Designing a minibinder for N-methylglutamate synthase subunit B

How can a small helical protein grip a surface that mixes charged, polar and greasy groups? That is the chemical problem at this site on N-methylglutamate synthase subunit B from Actinomycetota. The site is made mostly of loops, where arginines, histidines and asparagines lie among small hydrophobic residues. A binder has to cover nonpolar surface without leaving polar groups stripped of water and short of partners.

The target sequence is MAEVTLDADRLGIRGLNTALHAVPAGAHVRVLNPRGRHNLAVGLRERVTVDIAGPCGHYLGGLGARAEITVRGPVGRGVGENLMSGGIRVRGDAGSGAAAAARGGTIAISGDCDSGAGIALAGGTLAIAGNAGPYCGRAARSGVILVCGDAGPGLGDALVDAVIYVGGRIAGLGEGALAAEPDENDLTAAKLIAATCGFDHVNPENLTKVTSVRYRPRLLTGRRASGRPPVPGRLSAASA

The starting binder, 74 residues long, is MKELIKLLKEVIENPDATKEEILEVLKKVIREVKKDYPEDVVNVMISFVEEMDEEELMLKAELYYVFLKELEKE

Every structure and outcome here is a model's prediction, and none comes from an experiment. Each round mutates the current lead, the best design so far, and is judged against it. Mutations are always in the binder.

Problem: How would V to Q at position 41 change the binder's engagement with the target?

Solution: It is predicted to leave engagement about unchanged. Binder V41, in the third helix, rests against target R141, whereas the longer, polar glutamine only grazes that arginine. The valine's contact seems to contribute little that the model misses when it fades. The starting design remains the current lead.

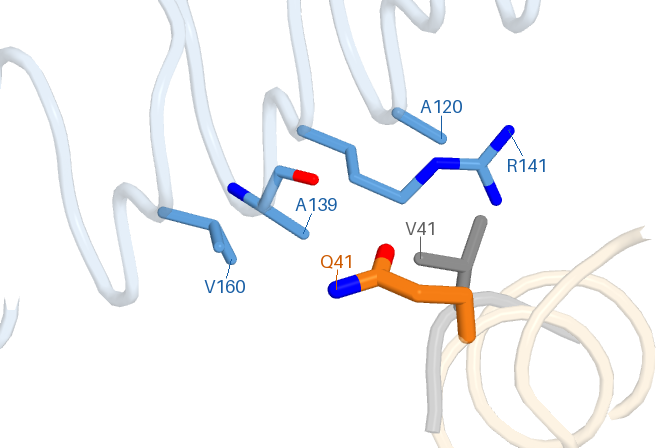
V to Q at position 41 near target A120, A139, R141 and V160, with the old side chain in gray, the new one in orange and target residues in blue. Dashes in these pictures mark polar contacts in a single prediction; the text counts only contacts that most of the models share.

Problem: Will the target be bound less tightly after E to Y at position 56?

Solution: Yes, the prediction is less tightly. Binder E56, in the fourth helix, forms a salt bridge with target R77 and a hydrogen bond with target Y59. Tyrosine is bulkier and has no negative charge to offer the arginine. The model cannot place this variant reliably, so its contacts are unknown, and the missing charge pair is only a plausible cause. E56 stays.

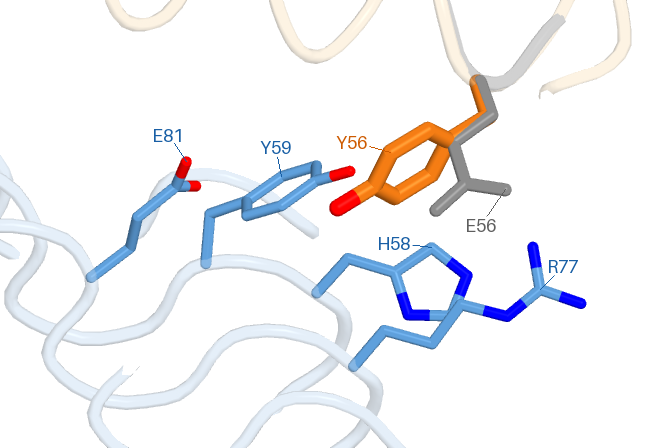
E to Y at position 56, laid onto the earlier design's pose, with target H58, Y59, R77 and E81.

Problem: Suppose the current lead acquires E to D at position 10, K to M at position 34 and E to F at position 70. Which direction would binding move?

Solution: Sharply upward, according to the model. Position 10, in the first helix, has no lasting contact with the target either way. In the second helix, binder K34 gives up a hydrogen bond to target N82, and methionine only brushes N82 and A101. In the fourth, E70 loses its hydrogen bond to target H21, while phenylalanine lies against both H21 and T18.

Elsewhere, binder Y37 gains a hydrogen bond to target N82, binder D40 forms a salt bridge with target R141, and binder V44 meets target A120. Removing charges from the interface may make it easier to bury, but no single mutation can take the credit. All three are carried forward.

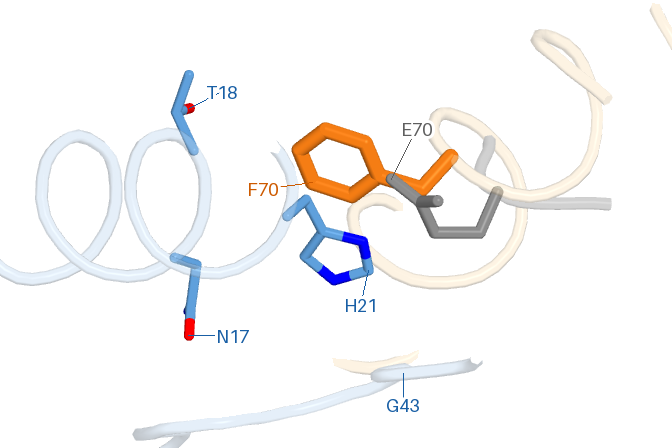
E to F at position 70, with target N17, T18, H21 and G43.

Problem: True or false: the variant with E to I at position 62 binds the target less tightly than the current lead does.

Solution: True, its predicted binding is weaker. At this fourth-helix position, glutamate and isoleucine alike make only glancing contact with target N39. Binder V44 and M45 even pick up contacts with target A139 and A120, respectively, so the contacts do not explain the decline. A greasy side chain may simply suit this polar neighborhood poorly. The glutamate is kept.

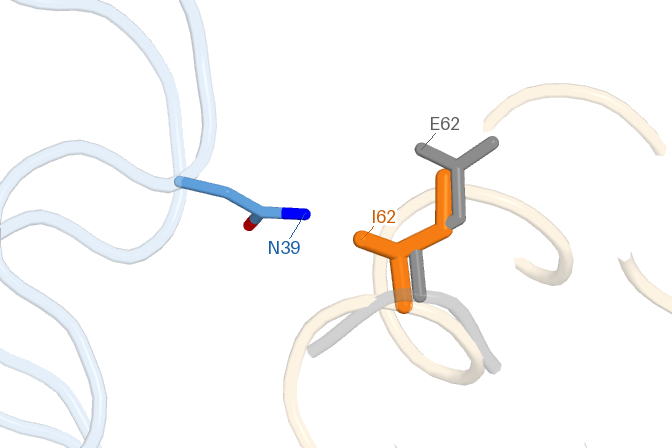
E to I at position 62, with target N39.

Problem: Following L to F at position 59, how does the binder compare with the current lead in binding the target?

Solution: It is predicted to bind far worse. Binder L59, in the fourth helix, sits against target H38 and hydrogen bonds through its backbone to target N39. Phenylalanine preserves both interactions and also reaches target H58, while binder V44 and M45 gain the same contacts as in the previous round. Added contact is therefore no guarantee of a better design. One possibility is that the broad, rigid ring fits awkwardly among these loops. Leucine stays.

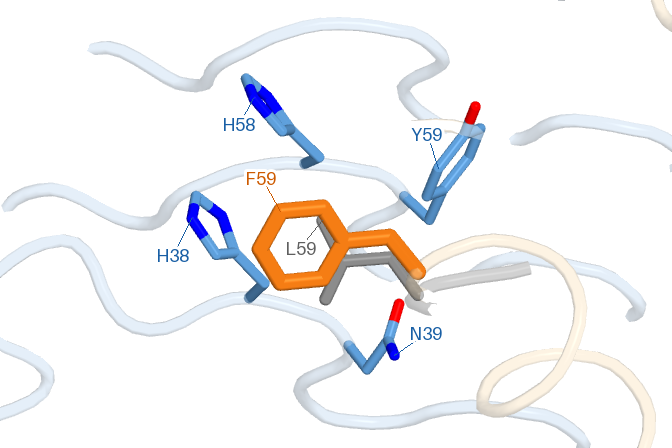
L to F at position 59, with target H38, N39, H58 and Y59.

Problem: How would K to M at position 60 alter engagement with the target?

Solution: It greatly weakens the modelled engagement. Binder K60, also in the fourth helix, lies along target Y59 and forms a salt bridge with target E81. Methionine keeps the contact with the ring but cannot pair with the acid. Other contacts shift too: binder V44 moves from target A120 to A139, and binder M52 meets target R77. Since methionine resembles lysine in shape, the lost positive charge is the likeliest cause. The mutation is dropped.

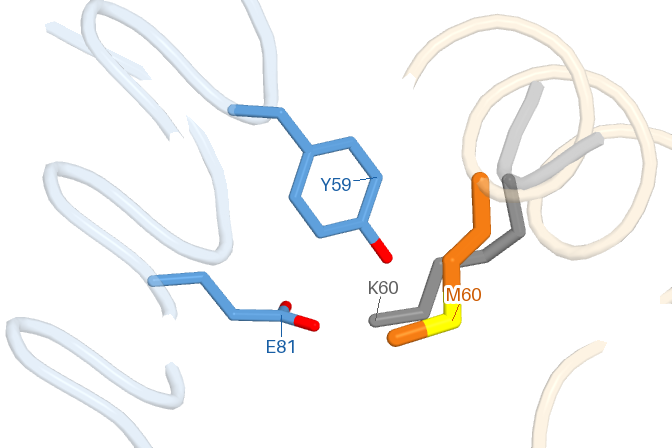
K to M at position 60, with target Y59 and E81.

Problem: Will the target be held less tightly after F to P at position 70?

Solution: No, more tightly, by the model's estimate. Binder F70 covers target T18 and H21, while proline makes only light contact with H21. The salt bridge between binder E74 and target R45 also disappears. In exchange, binder V66 meets target N17, and binder D40 and E56 settle against target R141 and Y59, respectively.

Proline usually disrupts a helix, but this one is near the end of the chain, where it may reshape the tail and let the rest seat better. The phenylalanine ring is evidently dispensable here. This variant becomes the current lead.

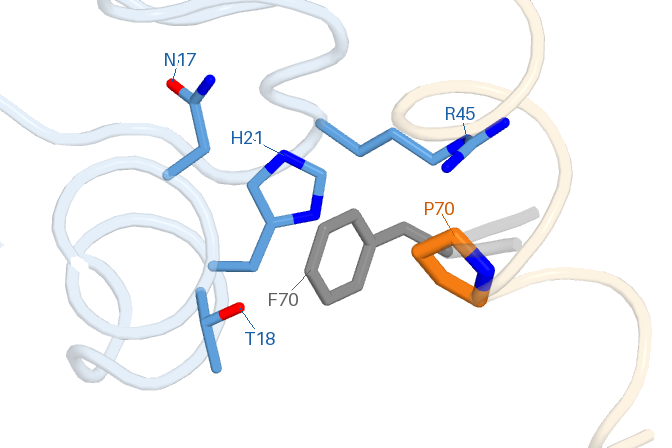
F to P at position 70, with target N17, T18, H21 and R45.

Problem: If the current lead takes on M to H at position 34, which way would binding move?

Solution: Downward, in the prediction. Binder M34 only skims target N82 and A101, and histidine presses more fully against N82. However, binder Y37 loses its hydrogen bond to N82 and its contact with target A122, and binder M45 leaves target E81. These losses may outweigh new contacts at binder L59. That same Y37 bond is absent with lysine at position 34, suggesting that an unobtrusive side chain leaves N82 available to the tyrosine. Methionine is retained.

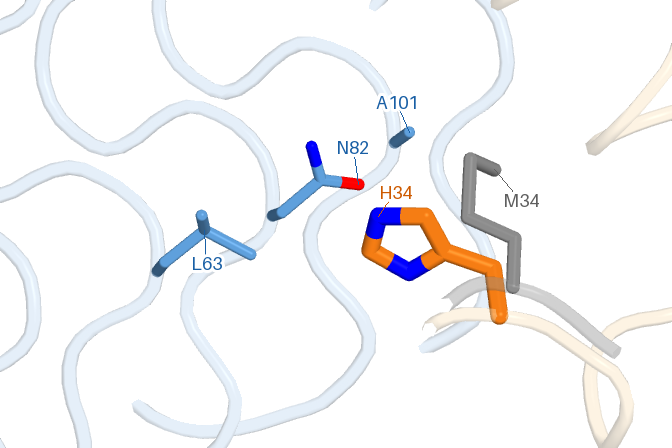
M to H at position 34, with target L63, N82 and A101.

Problem: True or false: P to S at position 38 gives a variant that binds less tightly than the current lead.

Solution: True, and the computed drop is large. Binder P38, in the loop between the second and third helices, rests against target R141. Serine keeps that contact and adds a hydrogen bond to the arginine, while binder V66 loses touch with target N17. The local contacts hardly account for such a drop. Proline's rigidity may hold the loop so that neighboring Y37 and D40 face their partners. P38 stays.

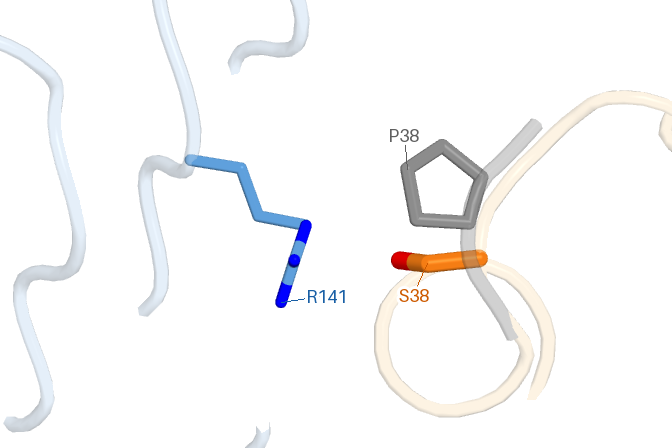
P to S at position 38, with target R141.

Problem: Following V to H at position 33, E to A at position 56 and F to Y at position 67, how does binding compare with the current lead's?

Solution: It is expected to be worse. In the second helix, histidine leans on target L63, which valine only grazes. In the fourth, alanine gives up all of E56's interactions with target R77 and Y59. Tyrosine at position 67 repeats phenylalanine's contacts with target G43, R45, L63 and M84, including the backbone hydrogen bond to R45. The lost salt bridge is a natural suspect, in keeping with the earlier tyrosine at position 56, but the three effects cannot be separated. None of the mutations is kept.

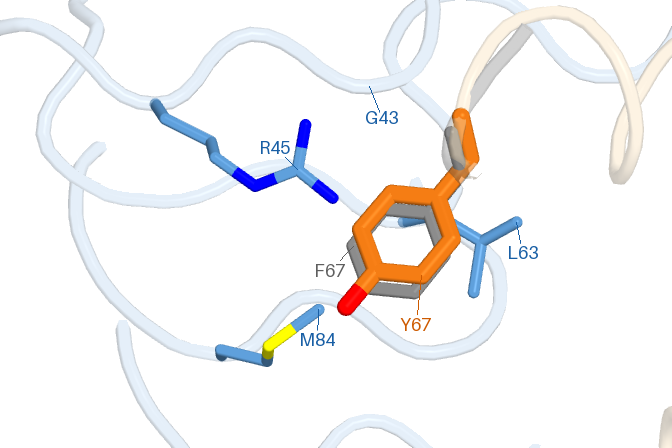
F to Y at position 67, with target G43, R45, L63 and M84.

Problem: How would K to H at position 60, E to W at position 62 and L to I at position 63 together change engagement?

Solution: They are predicted to weaken it severely. All three lie in the fourth helix. In the current lead, K60 pairs with target E81, E62 by now pairs with target R14, and binder L63 nestles among target V42, Y59, G62 and L63. The variant yields no trustworthy bound structure, so any explanation is tentative. Histidine is shorter than lysine and mostly neutral, tryptophan is large and uncharged, and isoleucine branches closer to the backbone. Any of these could upset the fit, and the current lead stands.

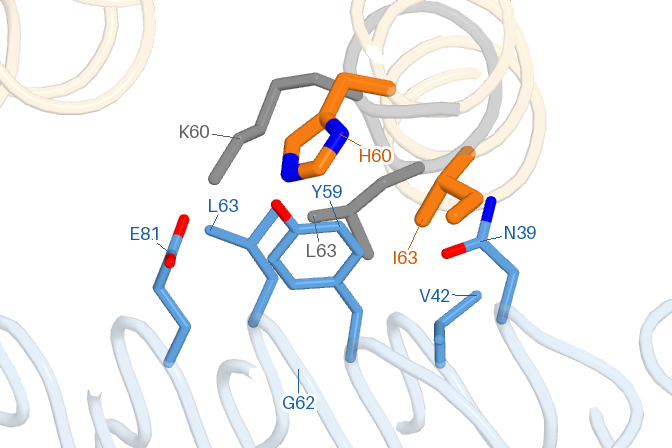
L to I at position 63 and K to H at position 60, laid onto the earlier design's pose, with target N39, V42, Y59, G62, L63 and E81.

Problem: Will the target be bound less tightly after F to A at position 67?

Solution: No, the model expects tighter binding. Binder F67 spreads across target G43, R45, L63 and M84. Alanine touches target V42 and L63 and keeps the backbone hydrogen bond to R45. Binder V33 now rests on target L63, and binder L59 reaches target H58 and Y59, although binder E56 lets go of Y59. A small side chain that favors helices may allow the binder to settle more comfortably than the ring does. The alanine variant becomes the current lead.

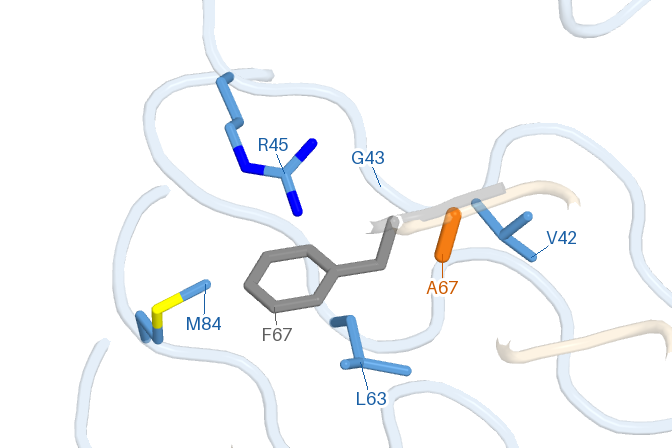
F to A at position 67, with target V42, G43, R45, L63 and M84.

Problem: Were the current lead to acquire K to N at position 9, where would binding go?

Solution: Probably nowhere, as the prediction stays about flat. This first-helix position makes no sustained contact with the target as either residue, so removing its charge costs no interaction. The current lead keeps its lysine.

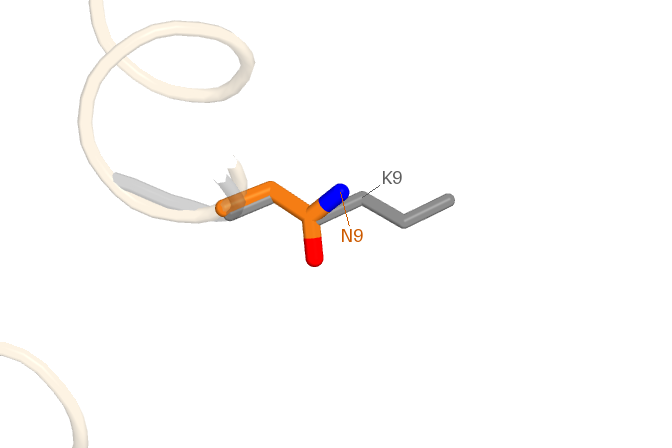
K to N at position 9, with no target residue close enough to draw.

Problem: True or false: the variant with E to Q at position 20 binds less tightly than the current lead.

Solution: False, predicted binding is roughly equal. Neither side chain at this second-helix position engages the target, and swapping an acid for its amide preserves size and polarity. The mutation is not carried forward.

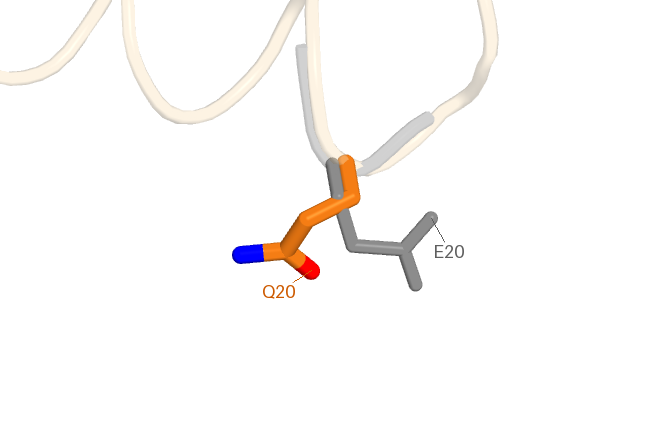
E to Q at position 20, with no target residue near enough to be shown.

Problem: Following L to I at position 59, how does the binder compare with the current lead?

Solution: It binds comparably in the model. Isoleucine reproduces leucine's contacts with target H38, H58 and Y59 and its backbone hydrogen bond to N39. Nearby, binder E56 lies closer against target R77, while binder L63 loses contact with N39. Set beside the earlier phenylalanine, this suggests that the spot suits a medium-sized aliphatic side chain, with some freedom in its branching. Leucine remains.

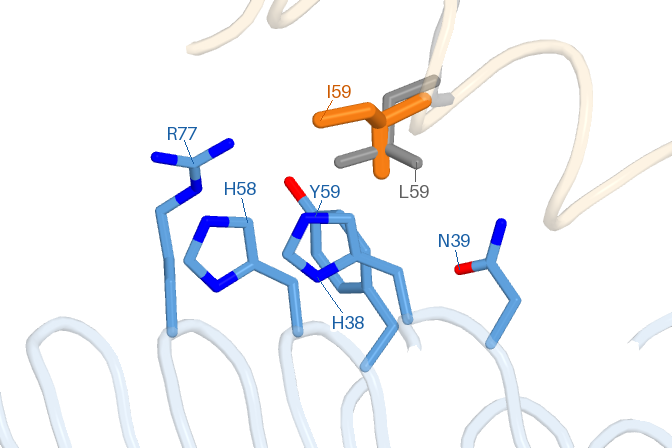
L to I at position 59, with target H38, N39, H58, Y59 and R77.

The best design overall comes from round 12. It differs from the start by E to D at position 10, K to M at position 34, F to A at position 67 and E to P at position 70. Its predicted binding is far better than the starting design's, and the model is confident in its interface.

The final sequence is MKELIKLLKDVIENPDATKEEILEVLKKVIREVMKDYPEDVVNVMISFVEEMDEEELMLKAELYYVALKPLEKE

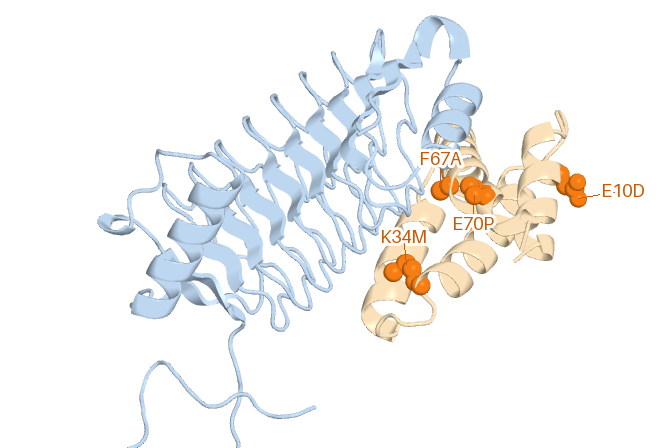
The whole final complex, with the target in pale blue, the binder in pale orange and the side chains that differ from the start as orange spheres.

What, then, does this target want from a binder? The predictions favor a fourth helix that combines modest hydrophobic side chains with matched charges. Leucine or isoleucine at position 59 fits against target H38, H58 and Y59, and binder L63 covers target V42, Y59 and L63. Around them, binder K60 pairs with target E81, binder E56 with target R77, and binder E62 with target R14. Toward the end of that helix, the model prefers alanine at position 67 and proline at position 70 to phenylalanine.

The other part of the modelled interface centers on the loop before the third helix. Binder Y37 hydrogen bonds to target N82 and the backbone of A101, while binder P38 and D40 attend to target R141. Methionine at position 34 appears to leave room for that arrangement, and binder V44, M45 and F48 cover the nonpolar patch around target A101, I119 and A120. Positions 9, 20 and 41 tolerate the substitutions tried.

The predictions argue against removing the charges at positions 56, 60 and 62, placing phenylalanine at 59 or histidine at 34, and trading the rigid P38 for serine. On this surface, they favor side chains that leave their neighbors well placed, even when another choice would touch more of the target.